The target is a bacterial thioredoxin domain-containing protein.

Target sequence: MSIDLSSRATLTDVEARLAAGDNFVLNQIAEWCPDCTVRQHPALAAFDAALARGGLPLVTVCVQKARDVYLSDAHAQLSERIGGAGYPRTLLVRNGQPASRDSGLNRVEVMSEPELIAYAEALIAAL

Starting binder sequence: QKYYGSEKSIYIATDSLEELKEIAKKNPDITGGIAKTEDYYNYNLLDKKKNIWYMLYEEKPEDDENTGILVPFPSVKAFLEAIR

In silico complex, binder last:
């Protein structure tokens, strides 16, 4: 049975949220990345629900279609703006400002569902 | 053989489907899937104990319009059936 991976925001949607100064959680993935598609994806509904308790939308954007092949130059620029390659990369954006790589709020790692729920609490607390 | 990606996972590119089959046969707890992207199938086998992904990219046939889906395989048998 196939699993639908299609619930992703467009680059345009992400850029609009950044320009508007929104608060949200950005989740950078790659289509080639099995930690994104096989491990993280099944837990994203629970993560989204946990973030919603603090009013934070979860926004997942795919930036690469194959290893080191970006969907466009603009996707590569977004990736660099938010901390670079690394998948999944999951970060707080506060008032349109991505959390820095060293903040603990911009992490490159696959997390289990309980770990994502705990991360959601930390992200909400840092808002 | 290269390592990619997250701080907790090791990603190893394999050279052929035959190599990937041999890895699957040697790993009794194998899991993973075939991600169908715009241009490629991405075959992924997980060694969960070592947190290592073994990967193979294969050009997608031009008549397969599926993209953005994962075909999971929870076992060696399922993997071998998926690749014929």
């Amino acid at each position: 049975m196939s699993i639908d991976l299609s619930s992703r925001a467009t680059l345009t949607d992400v850029e609009a949220r950044l320009a508007a100064g929104d608060n949200f959680v950005l989740n950078q993935i790659a289509e080639w990345c099995p930690d994104c598609t096989v491990r993280q994806h099944p837990a994203l509904a629970a993560f989204d629900a946990a973030l919603a308790r603090g009013g934070l939308p979860l926004v997942t954007v795919c930036v690469q279609k194959a290893r080191d092949v970006y969907l466009s130059d603009a996707h590569a620029q977004l990736s660099e703006r938010i901390g670079g390659a690394g998948y999944p990369r999951t970060l707080l954006v506060r008032n349109g400002q991505p959390a820095s790589r060293d903040s603990g709020l911009n992490r490159v790692e696959v997390m289990s569902e309980p770990e994502l729920i705990a991360y959601a609490e930390a992200l909400i607390a840092a808002l | 053989q290269k390592y990619y990606g997250s701080e907790k996972s090791i990603y190893i590119a394999t050279d052929s489907l035959e190599e990937l089959k041999e890895i699957a046969k040697k790993n009794p707890d194998i899991t993973g899937g075939i991600a169908k992207t715009e241009d490629y199938y991405n075959y992924n086998l997980l060694d969960k104990k070592k947190n290592i992904w073994y990967m193979l990219y294969e050009e997608k046939p031009e008549d397969d319009e599926n993209t953005g889906i994962l075909v999971p395989f929870p076992s060696v048998k399922a993997f071998l059936e998926a690749i014929r």

All structures and effects here are computed: a prediction, not an assay, decides how each variant fares.

## Positions 9 and 46

Should the binder carry lysine in place of Ser9 and aspartate in place of Leu46, its predicted affinity will fall sharply. In the starting design, Ser9 hydrogen-bonds from a loop to target Asp35, and Leu46 on strand 3 rests against target Arg39. The new charges look complementary to those partners, yet the variant cannot be placed reliably on the target, and the loss goes unexplained. The starting design remains the template, the best design so far and the one that receives new mutations.

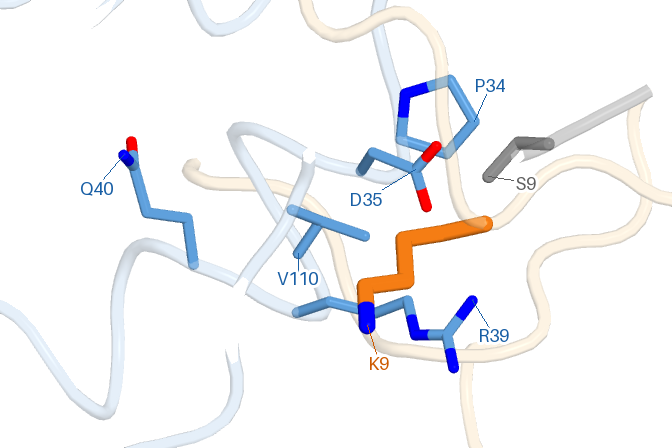
Lysine in place of Ser9, overlaid on the template's pose, with the old side chain gray, the new one orange and target residues including Asp35 and Arg39 blue. These views use one predicted model apiece and draw its polar contacts as dashes; the discussion ignores those that don't recur across predictions.

## Positions 4 and 68

Binding is modelled for tryptophan in place of Tyr4 and isoleucine in place of Gly68, which together hurt it. The binder's Tyr4, in a loop, only grazes target Trp32, while Gly68 on strand 5 makes a backbone-to-backbone hydrogen bond with target Leu5. No dependable pose emerges, but a branched side chain may crowd that pairing. The template is unchanged.

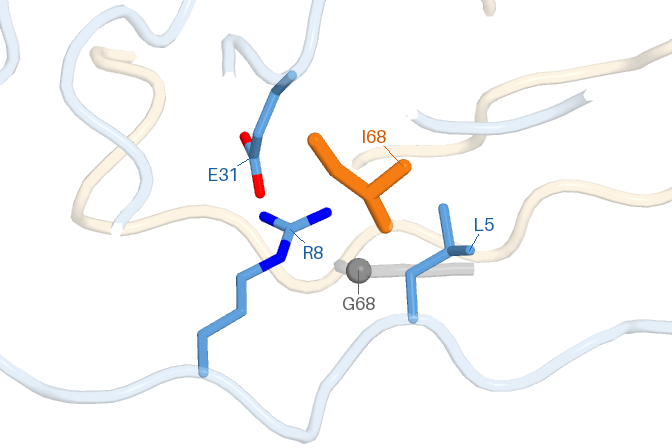
Isoleucine in place of Gly68, overlaid on the template's pose near target Leu5, Arg8 and Glu31.

## Positions 7 and 53

On this prediction, valine in place of Glu7 and methionine in place of Trp53 would make binding much weaker. Removing the loop glutamate should ease repulsion from target Glu109, so suspicion falls on losing Trp53. From strand 4, its indole covers target Pro34, Val38 and Arg39 and hydrogen-bonds to Asp35. Methionine has neither the broad face nor the donor, though its contacts are uncertain. Neither mutation is kept.

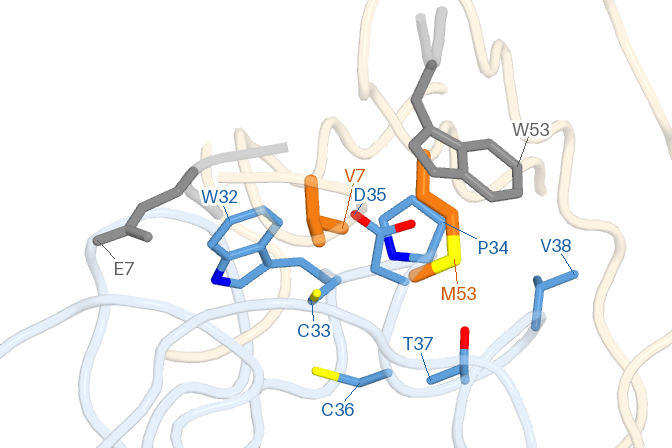
Methionine in place of Trp53 and valine in place of Glu7, overlaid on the template's pose with target Trp32 through Val38.

## Positions 33 and 55

Tyrosine in place of Gly33 and glutamine in place of Met55: a predicted improvement in binding. On binder strand 2, Tyr33 reaches target Val38, where glycine had no steady contact. On strand 4, Gln55 trades methionine's packing against target Pro34 for hydrogen bonds to target Arg67 and the Trp32 backbone. Binder Tyr40 also gains packing against target Lys65 and a hydrogen bond to its backbone. Added burial or better polar pairing could be responsible, and both mutations enter the template.

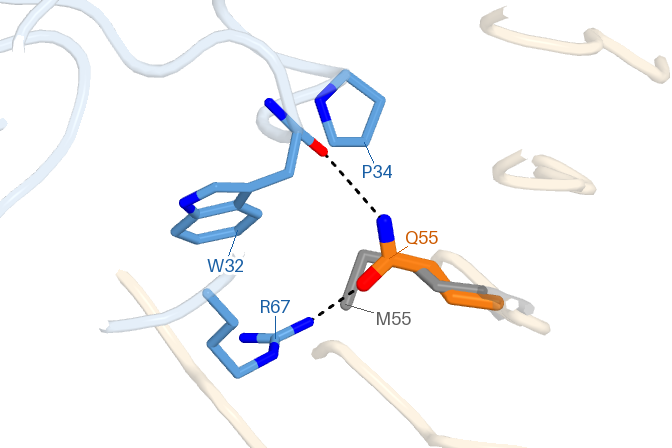
Glutamine in place of Met55, with target Trp32, Pro34 and Arg67.

## Positions 8 and 68

Should the binder carry threonine in place of Lys8 and lysine in place of Gly68, its affinity is expected to drop steeply. In this template, loop residue Lys8 only brushes target Glu109, whereas Gly68 pairs with the backbone of target Leu5. The variant's placement is unresolved, but crowding at position 68 seems the likelier cause. The template stands.

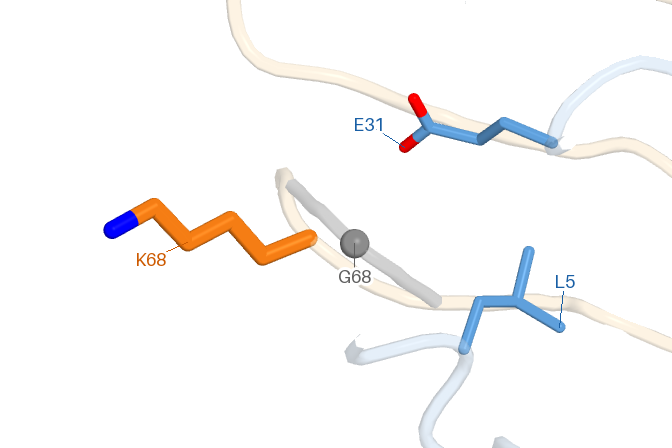
Lysine in place of Gly68, overlaid on the template's pose near target Leu5 and Glu31.

## Positions 7 and 70

Binding is computed for methionine in place of Glu7 and histidine in place of Leu70, which hurt it badly. On strand 5, Leu70 pairs its backbone with target Ile3 and nestles among target Ile3, Leu5 and Val38. A polar imidazole probably suits that aliphatic patch poorly, whatever is gained by removing the charge near target Glu109. The variant has no trustworthy pose and is set aside.

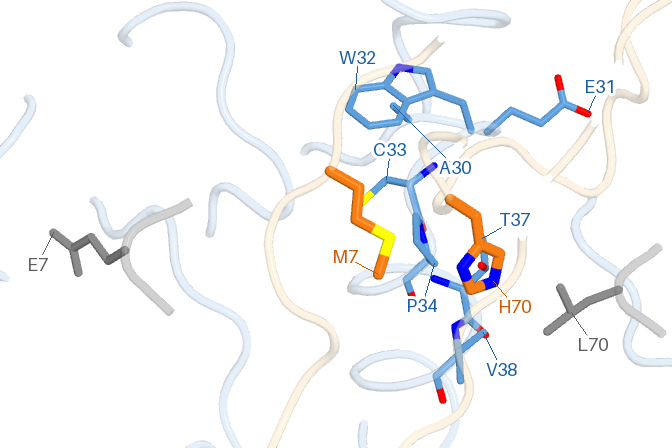
Histidine in place of Leu70 and methionine in place of Glu7, overlaid on the template's pose with target residues including Trp32, Thr37 and Val38.

## Positions 48 and 70

On this prediction, threonine in place of Lys48 and alanine in place of Leu70 would make binding far weaker. The binder's Lys48 lies in a loop and hardly meets target Arg39, so it has little contact to lose. Alanine is nonpolar but probably too short to reach across target Ile3, Leu5 and Val38 as leucine does. The new contacts cannot be assigned, and the template is retained.

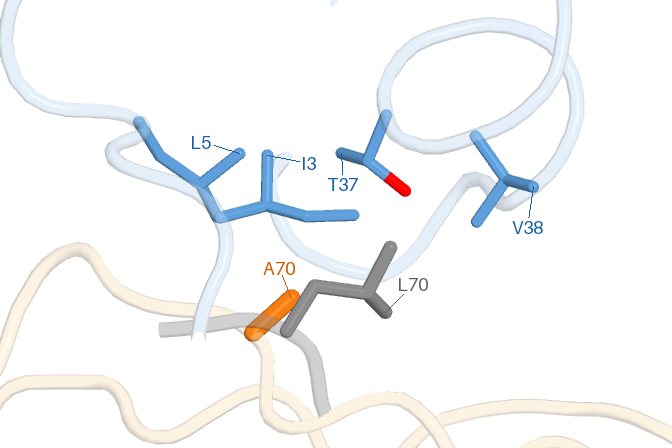
Alanine in place of Leu70, with target Ile3, Leu5, Thr37 and Val38.

## Positions 53 and 72

Tyrosine in place of Trp53 and phenylalanine in place of Pro72: a large predicted impairment. Tyrosine is aromatic and can donate a hydrogen bond, but may not reach target Asp35 while also covering Pro34, Val38 and Arg39. On strand 5, phenylalanine replaces a compact proline that lies against target Met1. With no reliable pose, either could be at fault, and both are dropped.

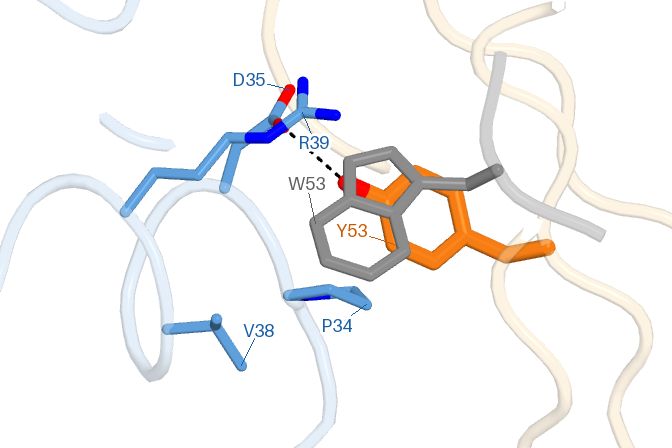
Tyrosine in place of Trp53, with target Pro34, Asp35, Val38 and Arg39.

## Positions 68 and 71

Should the binder carry glutamate in place of Gly68 and threonine in place of Val71, its computed affinity will fall. Both sit on strand 5, where Val71 only skims target Met1 and Ser2. The bound arrangement is uncertain, but glutamate may obstruct the backbone pairing with target Leu5, as suspected for isoleucine and lysine. The template stays.

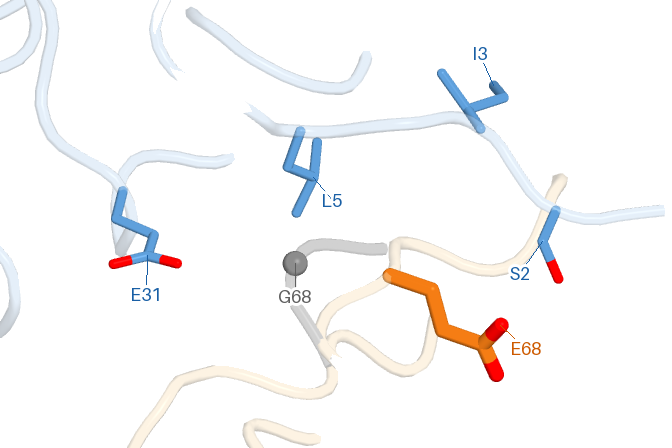
Glutamate in place of Gly68, overlaid on the template's pose near target Ser2, Ile3, Leu5 and Glu31.

## Positions 13 and 37

Binding is modelled for glutamate in place of Ala13 and serine in place of Thr37, which together help it. Ala13 on strand 1 has no lasting target contact, whereas the longer, acidic Glu13 lies against target Arg67 and forms a salt bridge with it. Loop residue Ser37 keeps threonine's contact with target Glu31. Elsewhere, binder Gln55 gains packing against target Pro34, and binder Tyr40 loses its hold on target Lys65. The salt bridge is a plausible contributor, though not tested alone. This variant becomes the template.

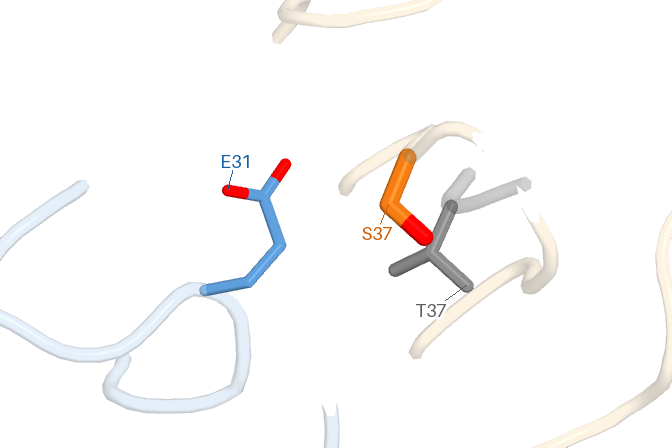
Serine in place of Thr37, with target Glu31.

## Positions 4 and 46

On this prediction, proline in place of Tyr4 and isoleucine in place of Leu46 would weaken binding greatly. The template's Tyr4 lightly touches target Ala85, Gly86 and Tyr87, and its Leu46 leans on target Arg39. Proline may distort the loop, or isoleucine's earlier branch may spoil the packing, but there is no firm pose to decide between them. Neither is adopted.

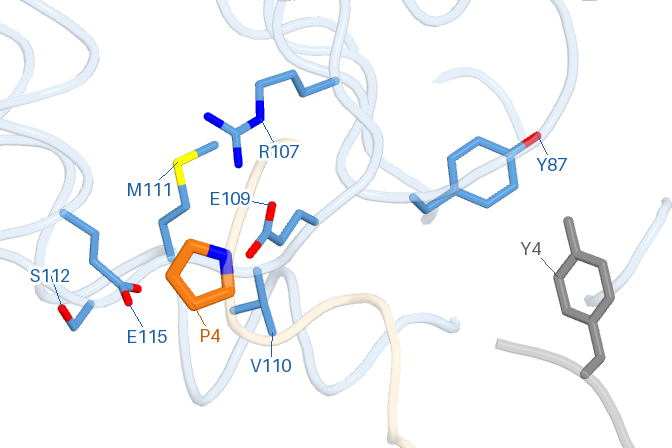
Proline in place of Tyr4, overlaid on the template's pose with target residues including Tyr87, Glu109 and Val110.

## Positions 53 and 72 revisited

Phenylalanine in place of Trp53 and serine in place of Pro72: a predicted impairment. Phe53 still meets target Pro34 and Arg39, but loses Val38 and the hydrogen bond to Asp35, as fits a smaller ring with no donor. Ser72 exchanges proline's packing, here against target Ile3, for hydrogen bonds to the target's Met1 backbone, and binder Ile69 loses target Ser2. New hydrogen bonds from binder Ser6 to target Asp35 and a salt bridge from binder Lys8 to target Glu115 apparently do not compensate. The template is unchanged.

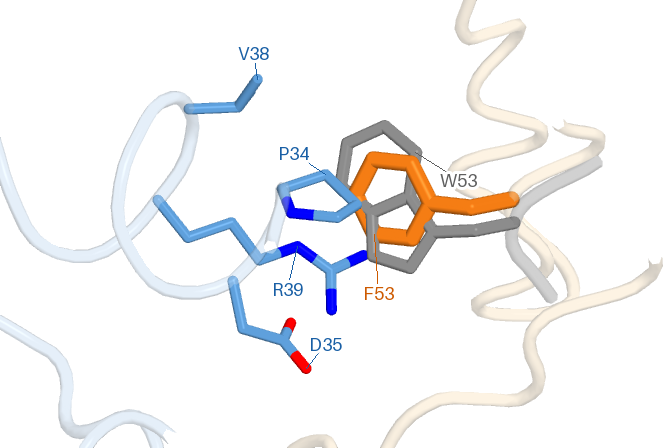
Phenylalanine in place of Trp53, with target Pro34, Asp35, Val38 and Arg39.

## Positions 55 and 69

Should the binder carry methionine in place of Gln55 and glutamate in place of Ile69, its predicted affinity will decline. Met55 lies against target Trp32 and Pro34 but gives up glutamine's hydrogen bonds, while Glu69 on strand 5 keeps the contact with target Ser2. Binder Tyr40 loses target Ala66, binder Tyr57 loses its bond to the target's Arg67 backbone, and binder Asn42 shifts its hydrogen bond from the backbone of target Trp32 to that of Glu31. A thinner polar network may explain the decline. Neither mutation is kept.

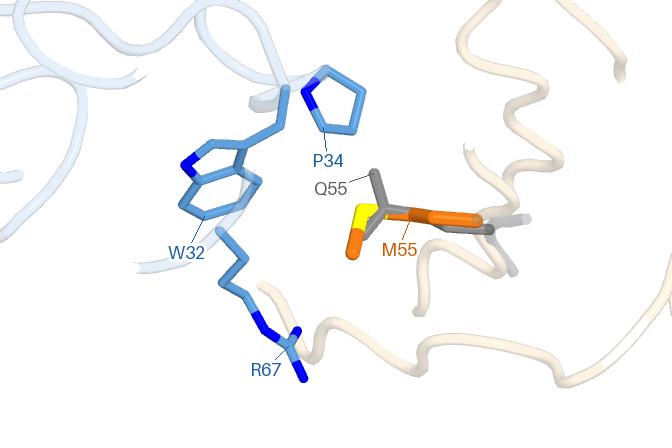
Methionine in place of Gln55, with target Trp32, Pro34 and Arg67.

## Positions 13 and 69

Binding is computed for arginine in place of Glu13 and leucine in place of Ile69, which hurt it severely. Leu69 still rests on target Ser2, but Arg13 scarcely contacts target Arg67 and the salt bridge is gone. Binder Gln55 also loses its bond to that arginine, and binder Trp53 its contact with target Arg39. New packing of binder Asn42 and Pro72 against target Trp32 and Met1, respectively, does not offset this. Charge reversal is the likelier cause, and the template stands.

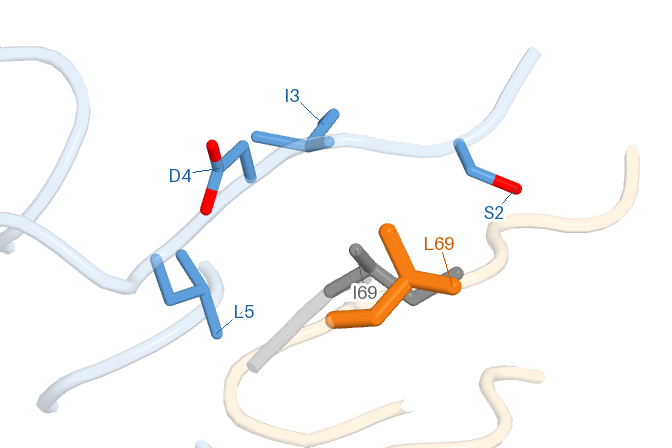
Leucine in place of Ile69, with target Ser2 through Leu5.

## Positions 44 and 68

On this prediction, tyrosine in place of Asn44 and glutamate in place of Gly68 would make binding much weaker. Asn44 on strand 3 fits against target Pro34, where a large ring may lack room, and glutamate again may crowd the pairing with target Leu5. No credible pose confirms either idea, and the variant is set aside.

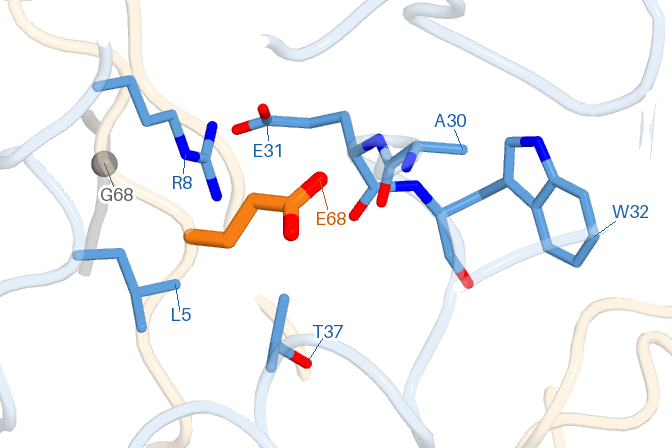
Glutamate in place of Gly68, overlaid on the template's pose with target residues including Leu5, Arg8 and Glu31.

## Positions 46 and 57

Phenylalanine in place of Leu46 and glutamine in place of Tyr57: a large predicted improvement. Phe46 keeps the contact with target Arg39, and an aromatic face may suit the guanidinium group better than leucine does. On strand 4, Gln57 retains tyrosine's packing against target Ala66, leaves Trp32, and hydrogen-bonds to the backbone of target Lys65 instead of Arg67.

Elsewhere, binder Tyr4 settles against target Arg67, binder Tyr40 returns to target Lys65, and binder Ser6 pairs backbones with target Tyr87, although binder Asn42 loses its bond to the target's Trp32 backbone. Neither mutation can take sole credit, and both pass into the template.

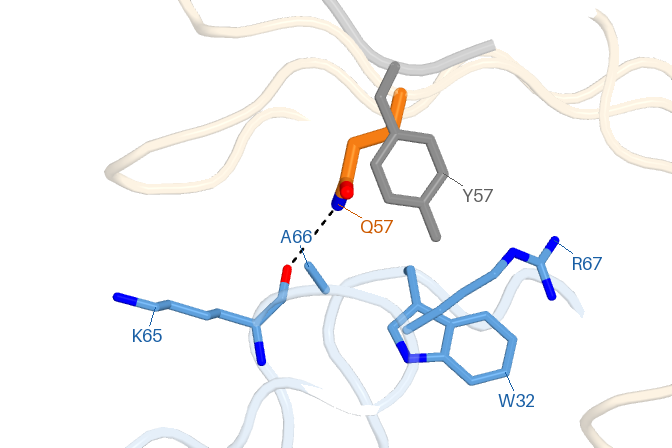
Glutamine in place of Tyr57, with target Trp32, Lys65, Ala66 and Arg67.

## Positions 4 and 44

Should the binder carry methionine in place of Tyr4 and arginine in place of Asn44, its modelled affinity will fall sharply. Tyr4 now rests against target Trp32 and Arg67, both good partners for a ring, which methionine lacks. Arginine may be too large for the space Asn44 occupies beside target Pro34. The new contacts remain unclear, and the template is retained.

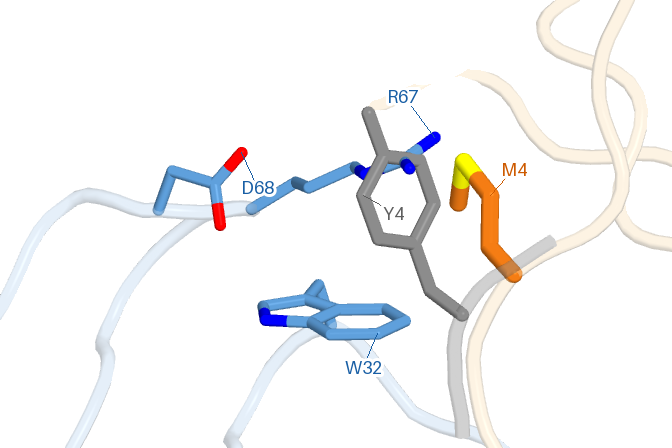
Methionine in place of Tyr4, with target Trp32, Arg67 and Asp68.

## Positions 33 and 51

Binding is modelled for phenylalanine in place of Tyr33 and tryptophan in place of Asn51, which hurt it greatly. Phenylalanine preserves the ring of a residue that meets target Val38, removing only its hydroxyl. Tryptophan is the more drastic change, putting bulk on strand 4 where a small amide hydrogen-bonds to target Arg39. Without a settled pose the blame stays open, and both are dropped.

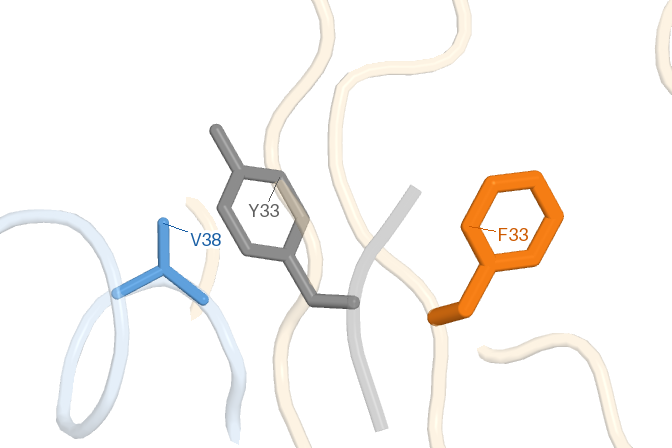
Phenylalanine in place of Tyr33, overlaid on the template's pose near target Val38.

## Positions 7 and 70 revisited

On this prediction, tyrosine in place of Glu7 and histidine in place of Leu70 would make binding far weaker. Glu7 here only grazes target Val108. The variant cannot be positioned with confidence, but histidine again seems a poor match for the target's Ile3, Leu5 and Val38. The template stays.

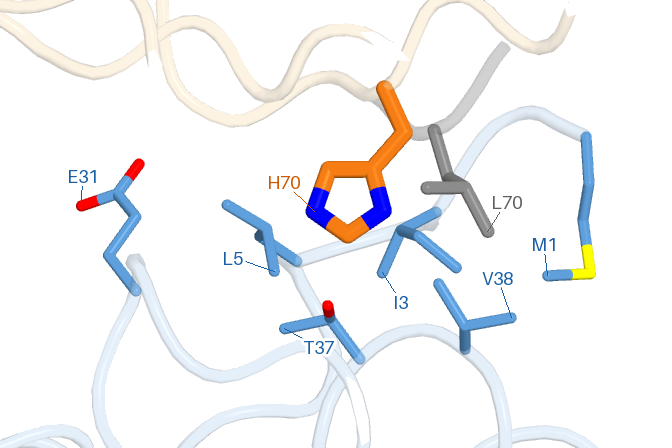
Histidine in place of Leu70, with target residues including Ile3, Leu5 and Val38.

## What the predictions favor

The best design overall is the template that carries Glu13, Tyr33, Ser37, Phe46, Gln55 and Gln57. It has a confidently modelled interface and is predicted to bind far better than the start.

Final binder sequence: QKYYGSEKSIYIETDSLEELKEIAKKNPDITGYIAKSEDYYNYNLFDKKKNIWYQLQEEKPEDDENTGILVPFPSVKAFLEAIR

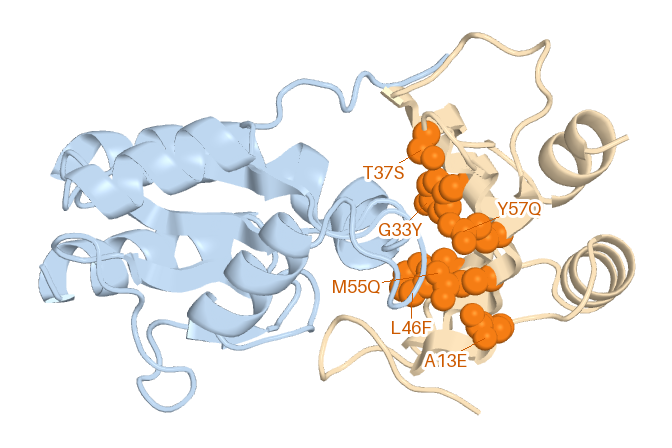
The whole final complex, with the target pale blue, the binder pale orange and side chains that differ from the start as orange spheres.

Around the target's Pro34, Asp35, Val38 and Arg39, the predictions favor aromatic surfaces alongside small polar groups. The binder's Trp53 and Tyr11 combine packing with hydrogen bonds to the aspartate, its Tyr33 and Phe46 cover the valine and arginine, and its Ser9, Asn44 and Asn51 supply compact contacts. Along the target's N-terminal segment, they favor backbone pairing, with glycine at binder position 68 and leucine at 70 to fill the nonpolar patch.

Near target Trp32 and Lys65 through Arg67, the favored binder has an acid at 13 for the salt bridge, glutamines at 55 and 57 for hydrogen bonds to the backbone, and tyrosine at 4. Because the mutations come in pairs, each preference is an inference. The predictions argue most consistently against bulky side chains at binder position 68, small or polar ones at 70, and smaller substitutes for Trp53. They also disfavor large residues at 44 and a positive charge at 13.